Q: The target is the Transposase IS110-like N-terminal domain-containing protein from Bacillales: MKFKAQDKQNQLIEKITPQHLVVGIDIAQLIHVARAVNFRGIVVGNPLSFSNDEEGFRILLRWIQSLQSTHNLDFAIIGMEPTGHYWLSVSKWLSEKQFEVVLC

The starting minibinder is: SNSFYFLYFFLFIINFAFLKRNIDNITKEDIEFFKEFRDRFKRLAEEEDDPEAYKQLKEYEEFLKKAEEKLEQ

This is the structural model for those sequences.
Amino acid sequence: MKFKAQDKQNQLIEKITPQHLVVGIDIAQLIHVARAVNFRGIVVGNPLSFSNDEEGFRILLRWIQSLQSTHNLDFAIIGMEPTGHYWLSVSKWLSEKQFEVVLC
Amino acid sequence: SNSFYFLYFFLFIINFAFLKRNIDNITKEDIEFFKEFRDRFKRLAEEEDDPEAYKQLKEYEEFLKKAEEKLEQ
Repeated sequence: MKFKAQDKQNQLIEKITPQHLVVGIDIAQLIHVARAVNFRGIVVGNPLSFSNDEEGFRILLRWIQSLQSTHNLDFAIIGMEPTGHYWLSVSKWLSEKQFEVVLC
Repeated sequence: SNSFYFLYFFLFIINFAFLKRNIDNITKEDIEFFKEFRDRFKRLAEEEDDPEAYKQLKEYEEFLKKAEEKLEQ
């Protein structure tokens, strides 16, 4: 697996605080899997499987908002590996919702 | 078996940025956490045989050494 950070994405990572929910999305063709941790790597909530369509993206949004509320995490940062083309829809959708998205 | 390697590599980058940003105020407890996290990530990186991860580990080790030196002052 490769990880590359661009200057813009490095600036986002440098703003991360202990008040961030850190979400990693494992990108696939049809079903993505999201996992969340706090800043220290402690698991927050249960993993979420969601479809690669608007219905799935709305489920993801509610899952993130619920974890933020339940755990008092004021901010969220979302990371994903841009494998193939399957990440484009979810990345665009999340960005339009003003989420900070890092492509690794 | 390695489905979560990406999340841990992402966390490693986050923790590296935090270490660099906070090196002047770092505590003994922080150092212990950063060392434990480095050891766990190193094992994952070796399982993946990832050259990018080894490059990041080298830089992380240098900052850990600096942090230990500040704590001893």

A: All structures and binding outcomes here are computed predictions, with no experiments behind them.

Q: What do the binder changes Phe18Leu, Asp50Glu and Glu52Leu do in the first trial?

A: They are predicted to impair binding. Neither this variant nor the start has a reliable placement on the target, so contacts cannot explain the difference. The start remains the working design.

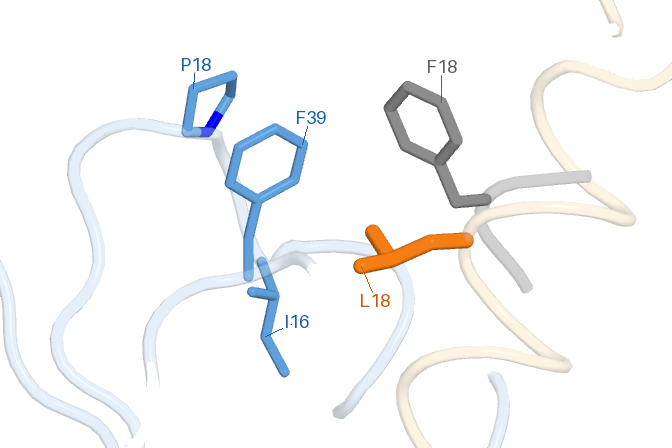
Phe18Leu near target Ile16, Pro18 and Phe39, with the old side chain gray, the new one orange and target residues blue. Only one of the repeated predictions is pictured each time, with dashes for its possible hydrogen bonds; some don't hold up in repeat predictions, and the text doesn't count them.

Q: What about Ser3Pro with Phe18Tyr?

A: Predicted binding is stronger, and this becomes the working design. The binder now has a credible position: Tyr18, in its first helix, rests against target Pro18 and Phe39, while Pro3, in the preceding loop, grazes target Arg35. Tyrosine may suit that patch by pairing an aromatic face with a water-friendly hydroxyl, though either change could be responsible.

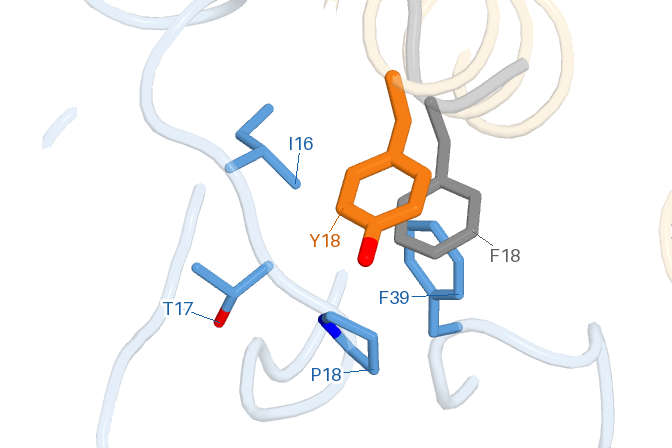
Phe18Tyr beside target Ile16, Thr17, Pro18 and Phe39.

Q: How do Leu7Glu, Tyr8Ile and Leu11Ile fare?

A: They are expected to hurt greatly, leaving the binder's placement uncertain. In the working design, Leu7 lies against target Arg35 and Val37, Leu11 meets target Phe39 and Gly41, and Tyr8 has no consistent partner. A charge beside Val37 may be costly.

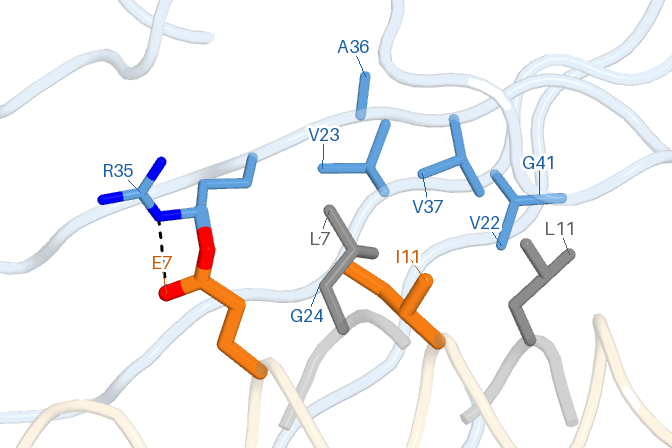
Leu7Glu and Leu11Ile by target Val22, Arg35, Val37 and Gly41.

Q: And Phe4Asn, Asn15His and Ala17Gly?

A: This is expected to be a weaker binder, with no dependable binding position. The original residues touch the target at Arg35 (Phe4), Phe39 (Asn15) and, lightly, Ile13 and Glu14 (Ala17). Glycine's flexibility might loosen the first helix.

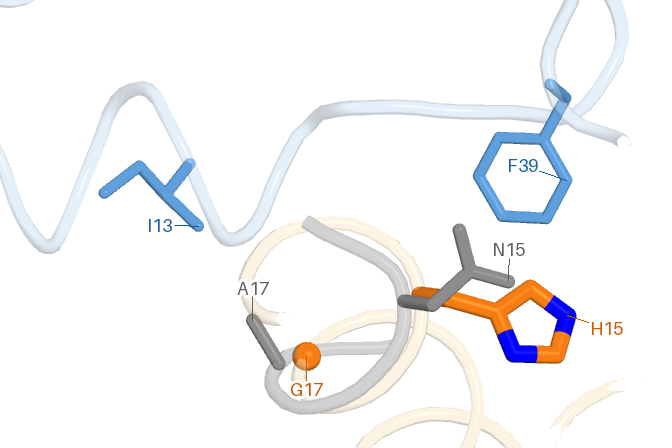
Asn15His and Ala17Gly with target Ile13 and Phe39.

Q: What happens with Phe4Ile, Asn15Asp and Arg21Ala?

A: Predicted binding is much weaker, and the docking becomes unclear. Binder Arg21 hydrogen-bonds to the backbone of target Glu14 and Ile16, which alanine's side chain cannot do. Aspartate could also put an unwelcome charge beside target Phe39.

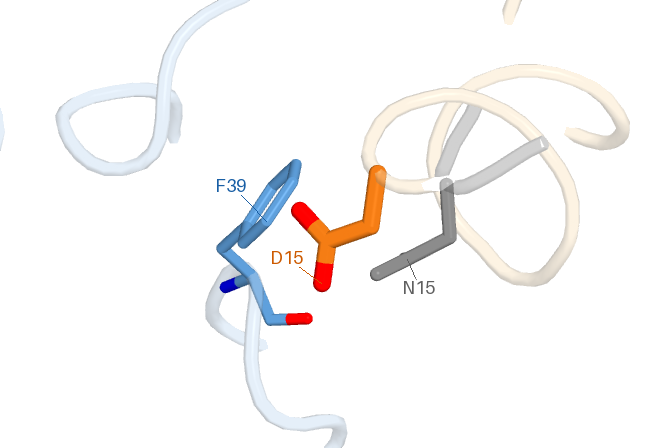
Asn15Asp near target Phe39, overlaid on the working design's pose.

Q: What of Leu7Met, Arg21Pro and Phe33Leu?

A: They are predicted to weaken binding sharply, and no clear arrangement emerges. Proline cannot supply Arg21's hydrogen bonds and tends to disrupt helices. The trial also alters Leu7's hydrophobic contact and replaces Phe33, which reaches from the second helix to target Arg40, so the cause is unresolved.

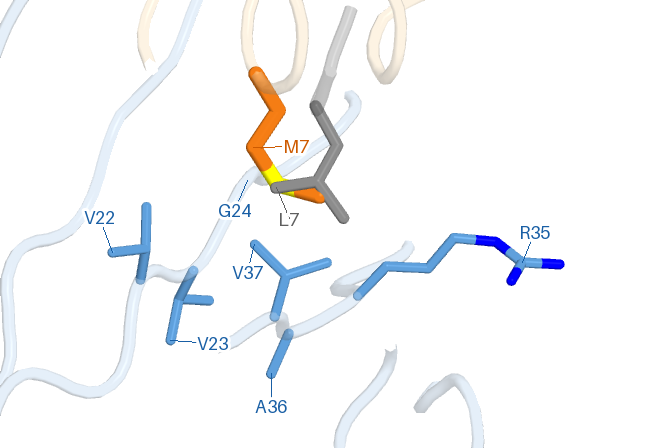
Leu7Met among target Val22, Gly24, Arg35 and Val37.

Q: How does the binder take Pro3Leu, Tyr8His and Ile13Leu?

A: They are expected to hurt, and its position becomes doubtful. Binder Ile13 touches the target's own Ile13, but Pro3 and Tyr8 contribute little direct contact. These contacts offer no clear explanation.

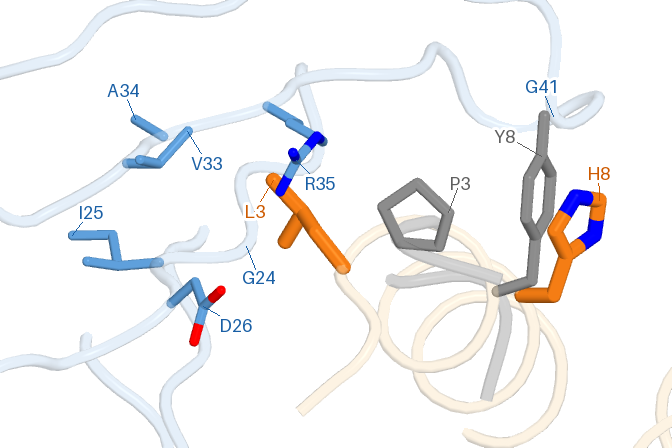
Pro3Leu and Tyr8His near target Asp26, Arg35 and Gly41, overlaid on the working design's pose.

Q: And Ile14Tyr with Arg21Trp?

A: The pair is predicted to impair binding severely, with no trustworthy docking. Binder Ile14 nestles among target Ile16, Val22 and Phe39, where tyrosine may be too bulky. Tryptophan is also unlikely to reproduce Arg21's backbone hydrogen bonds.

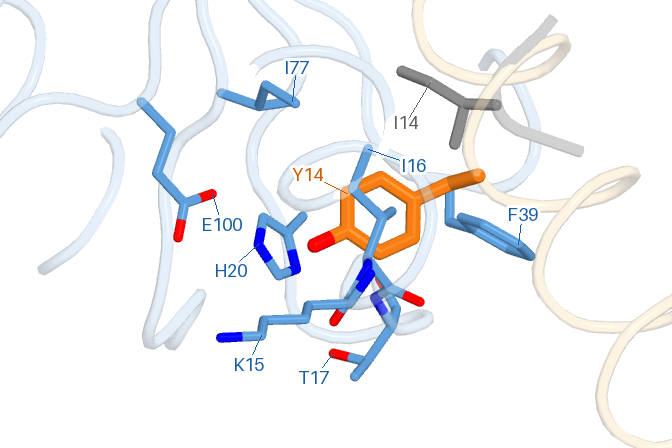
Ile14Tyr near target Ile16, Phe39 and Ile77, overlaid on the working design's pose.

Q: What comes of Leu7Ile, Tyr18Arg and Arg40Ala?

A: This is expected to be a far weaker binder, and its placement is unresolved. Binder Arg40 has no lasting target contact, and isoleucine keeps position 7 hydrophobic. Losing Tyr18's ring against target Pro18 and Phe39 is therefore a plausible cause, though unproven.

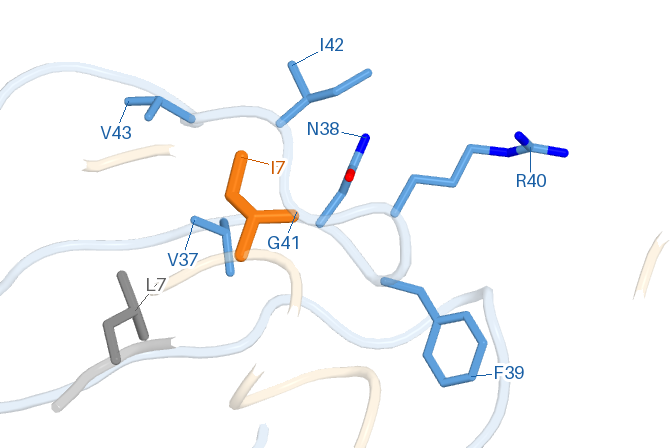
Leu7Ile with target Val37, Phe39 and Gly41, overlaid on the working design's pose.

Q: What about Leu7Phe and Phe33Arg?

A: Predicted binding is weaker, without a well-defined fit. A ring may crowd Leu7's site by target Arg35 and Val37, while arginine replacing Phe33 could repel target Arg40.

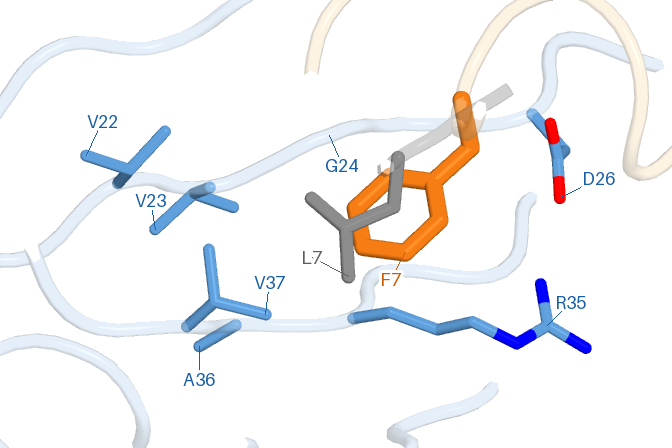
Leu7Phe by target Gly24, Asp26, Arg35 and Val37.

Q: And Phe10Val with Leu11Phe?

A: They are expected to hurt badly, and the binder has no settled position. Its Phe10 covers a broad, largely hydrophobic patch of target Val22, Ile77, Ile78, Gly79, Val102 and Cys104, which valine probably cannot fill. A larger residue at 11 may also crowd target Phe39 and Gly41.

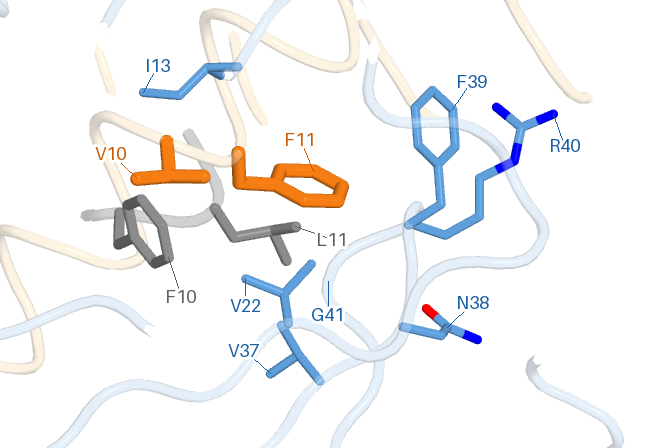
Phe10Val and Leu11Phe near target Ile13, Val22, Val37 and Phe39.

Q: How do Phe4Asp, Ile14Val and Asn15Leu fare?

A: They are predicted to improve binding greatly, and all enter the working design. Asp4 forms a salt bridge with target Arg35, where phenylalanine simply rested against it. Leu15 keeps the contact with target Phe39 but offers a hydrophobic surface. Val14 retains target Ile16 while giving up Val22 and Phe39.

Elsewhere, binder Tyr5, Phe6 and Phe9 reach target Met1, and Leu11 leaves Phe39. Better matching of charge and hydrophobicity may explain the gain, but no change is isolated.

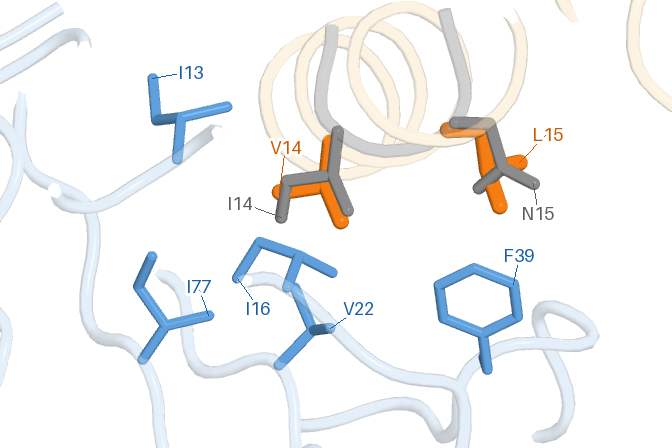
Ile14Val and Asn15Leu with target Ile16, Val22 and Phe39.

Q: What do Leu7Glu and Asp30Glu do to that design?

A: Predicted binding is far weaker. Glu7 still touches target Arg35 but loses Val37. In the second helix, Glu30 fails to keep Asp30's salt bridge with target Arg40, despite having the same charge, which suggests that side-chain length matters. The contacts with target Met1 also disappear.

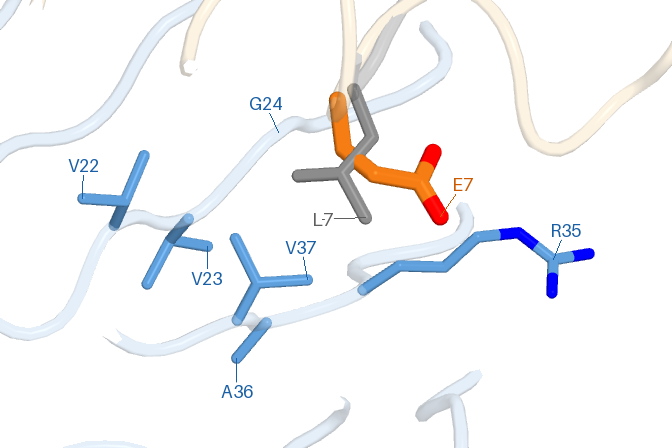
Leu7Glu beside target Gly24, Arg35 and Val37.

Q: And Leu7Phe with Asp30Ala?

A: They are predicted to weaken binding greatly, leaving no reliable placement. Alanine cannot form the salt bridge to target Arg40, and phenylalanine may again overfill Leu7's site.

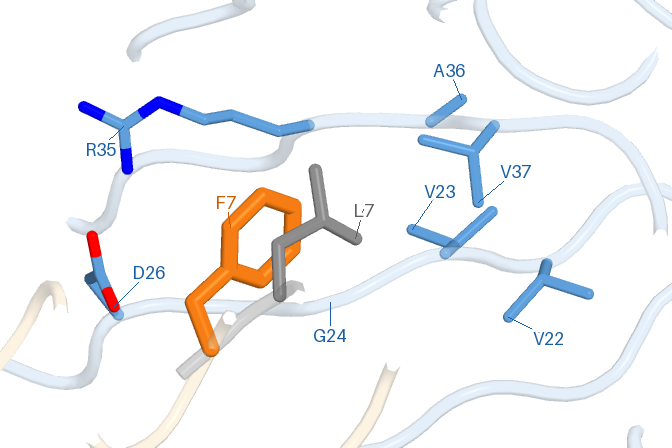
Leu7Phe near target Val22, Gly24, Arg35 and Val37.

Q: What about Asp4Glu, Leu7Val and Ala17Thr?

A: They are expected to help, and join the working design. Val7 keeps target Arg35 and Val37 and adds Gly24. Glu4 touches Arg35 without the earlier salt bridge, and Thr17 meets target Ile13 as alanine did.

The Met1 contacts go, but binder Pro3 gains a backbone hydrogen bond to target Arg35, Phe6 reaches target Ile25, and Tyr8 reaches target Gly41. The smaller valine may let the helix sit closer, though the three changes cannot be separated.

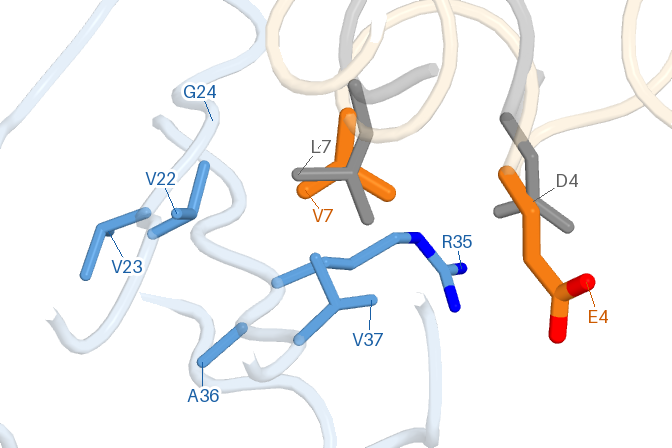
Leu7Val and Asp4Glu by target Gly24, Arg35 and Val37.

Q: And Phe6Leu, Phe10Met and Phe33Gln?

A: They are predicted to impair binding heavily, and the docking turns uncertain. Three aromatic contacts are replaced at once: Phe6 on target Gly24, Ile25, Gly79, Met80 and Cys104, Phe10 on its neighboring patch, and Phe33 on target Arg40. Leucine and methionine are hydrophobic but may cover these strands less well than flat rings.

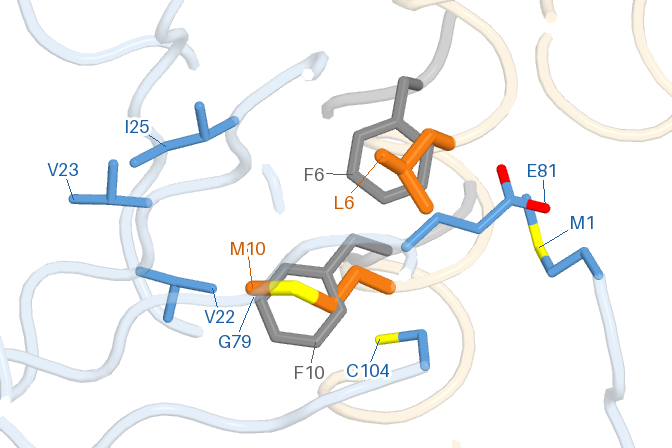
Phe10Met and Phe6Leu near target Val22, Ile25, Gly79 and Cys104.

Q: Which design is best overall?

A: The one carrying Ser3Pro, Phe4Glu, Leu7Val, Ile14Val, Asn15Leu, Ala17Thr and Phe18Tyr, whose predicted binding is far stronger than the start's: SNPEYFVYFFLFIVLFTYLKRNIDNITKEDIEFFKEFRDRFKRLAEEEDDPEAYKQLKEYEEFLKKAEEKLEQ

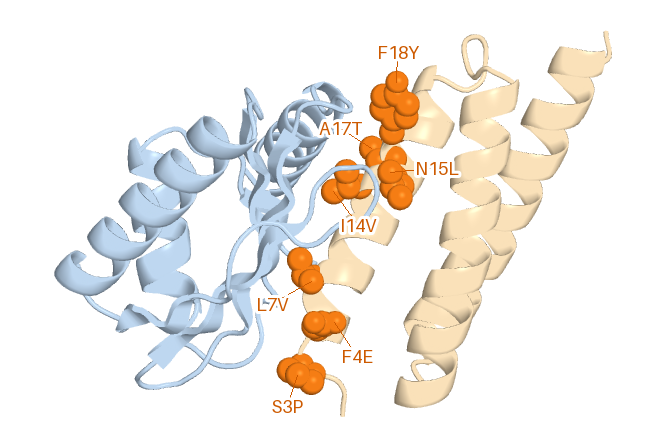
The final complex, with the target pale blue, the binder pale orange and side chains that differ from the start as orange spheres.

Q: What does this target want from a binder?

A: The predictions favor a helix with a hydrophobic face laid against the target's strands. Aromatic rings at binder positions 6 and 10 cover the region around target Val22, Gly79 and Cys104. Compact aliphatic residues suit positions 7 and 14, and leucines suit 11 and 15, near target Phe39. Tyr18 covers target Pro18 and Phe39, while Tyr8 hydrogen-bonds to the backbone of target Gly41.

Around that core, they favor binder Pro3 and an acidic residue at 4 by target Arg35, Arg21 for hydrogen bonds to the target backbone (at Asn10 and Ile13 in the final design), and Asp30 and Phe33 toward target Arg40.

They argue against charge or a ring at 7, extra bulk at 11 or 14, and replacing Phe10, Arg21, Asp30 or Phe33. Every trial combines changes, so each of these preferences is an inference.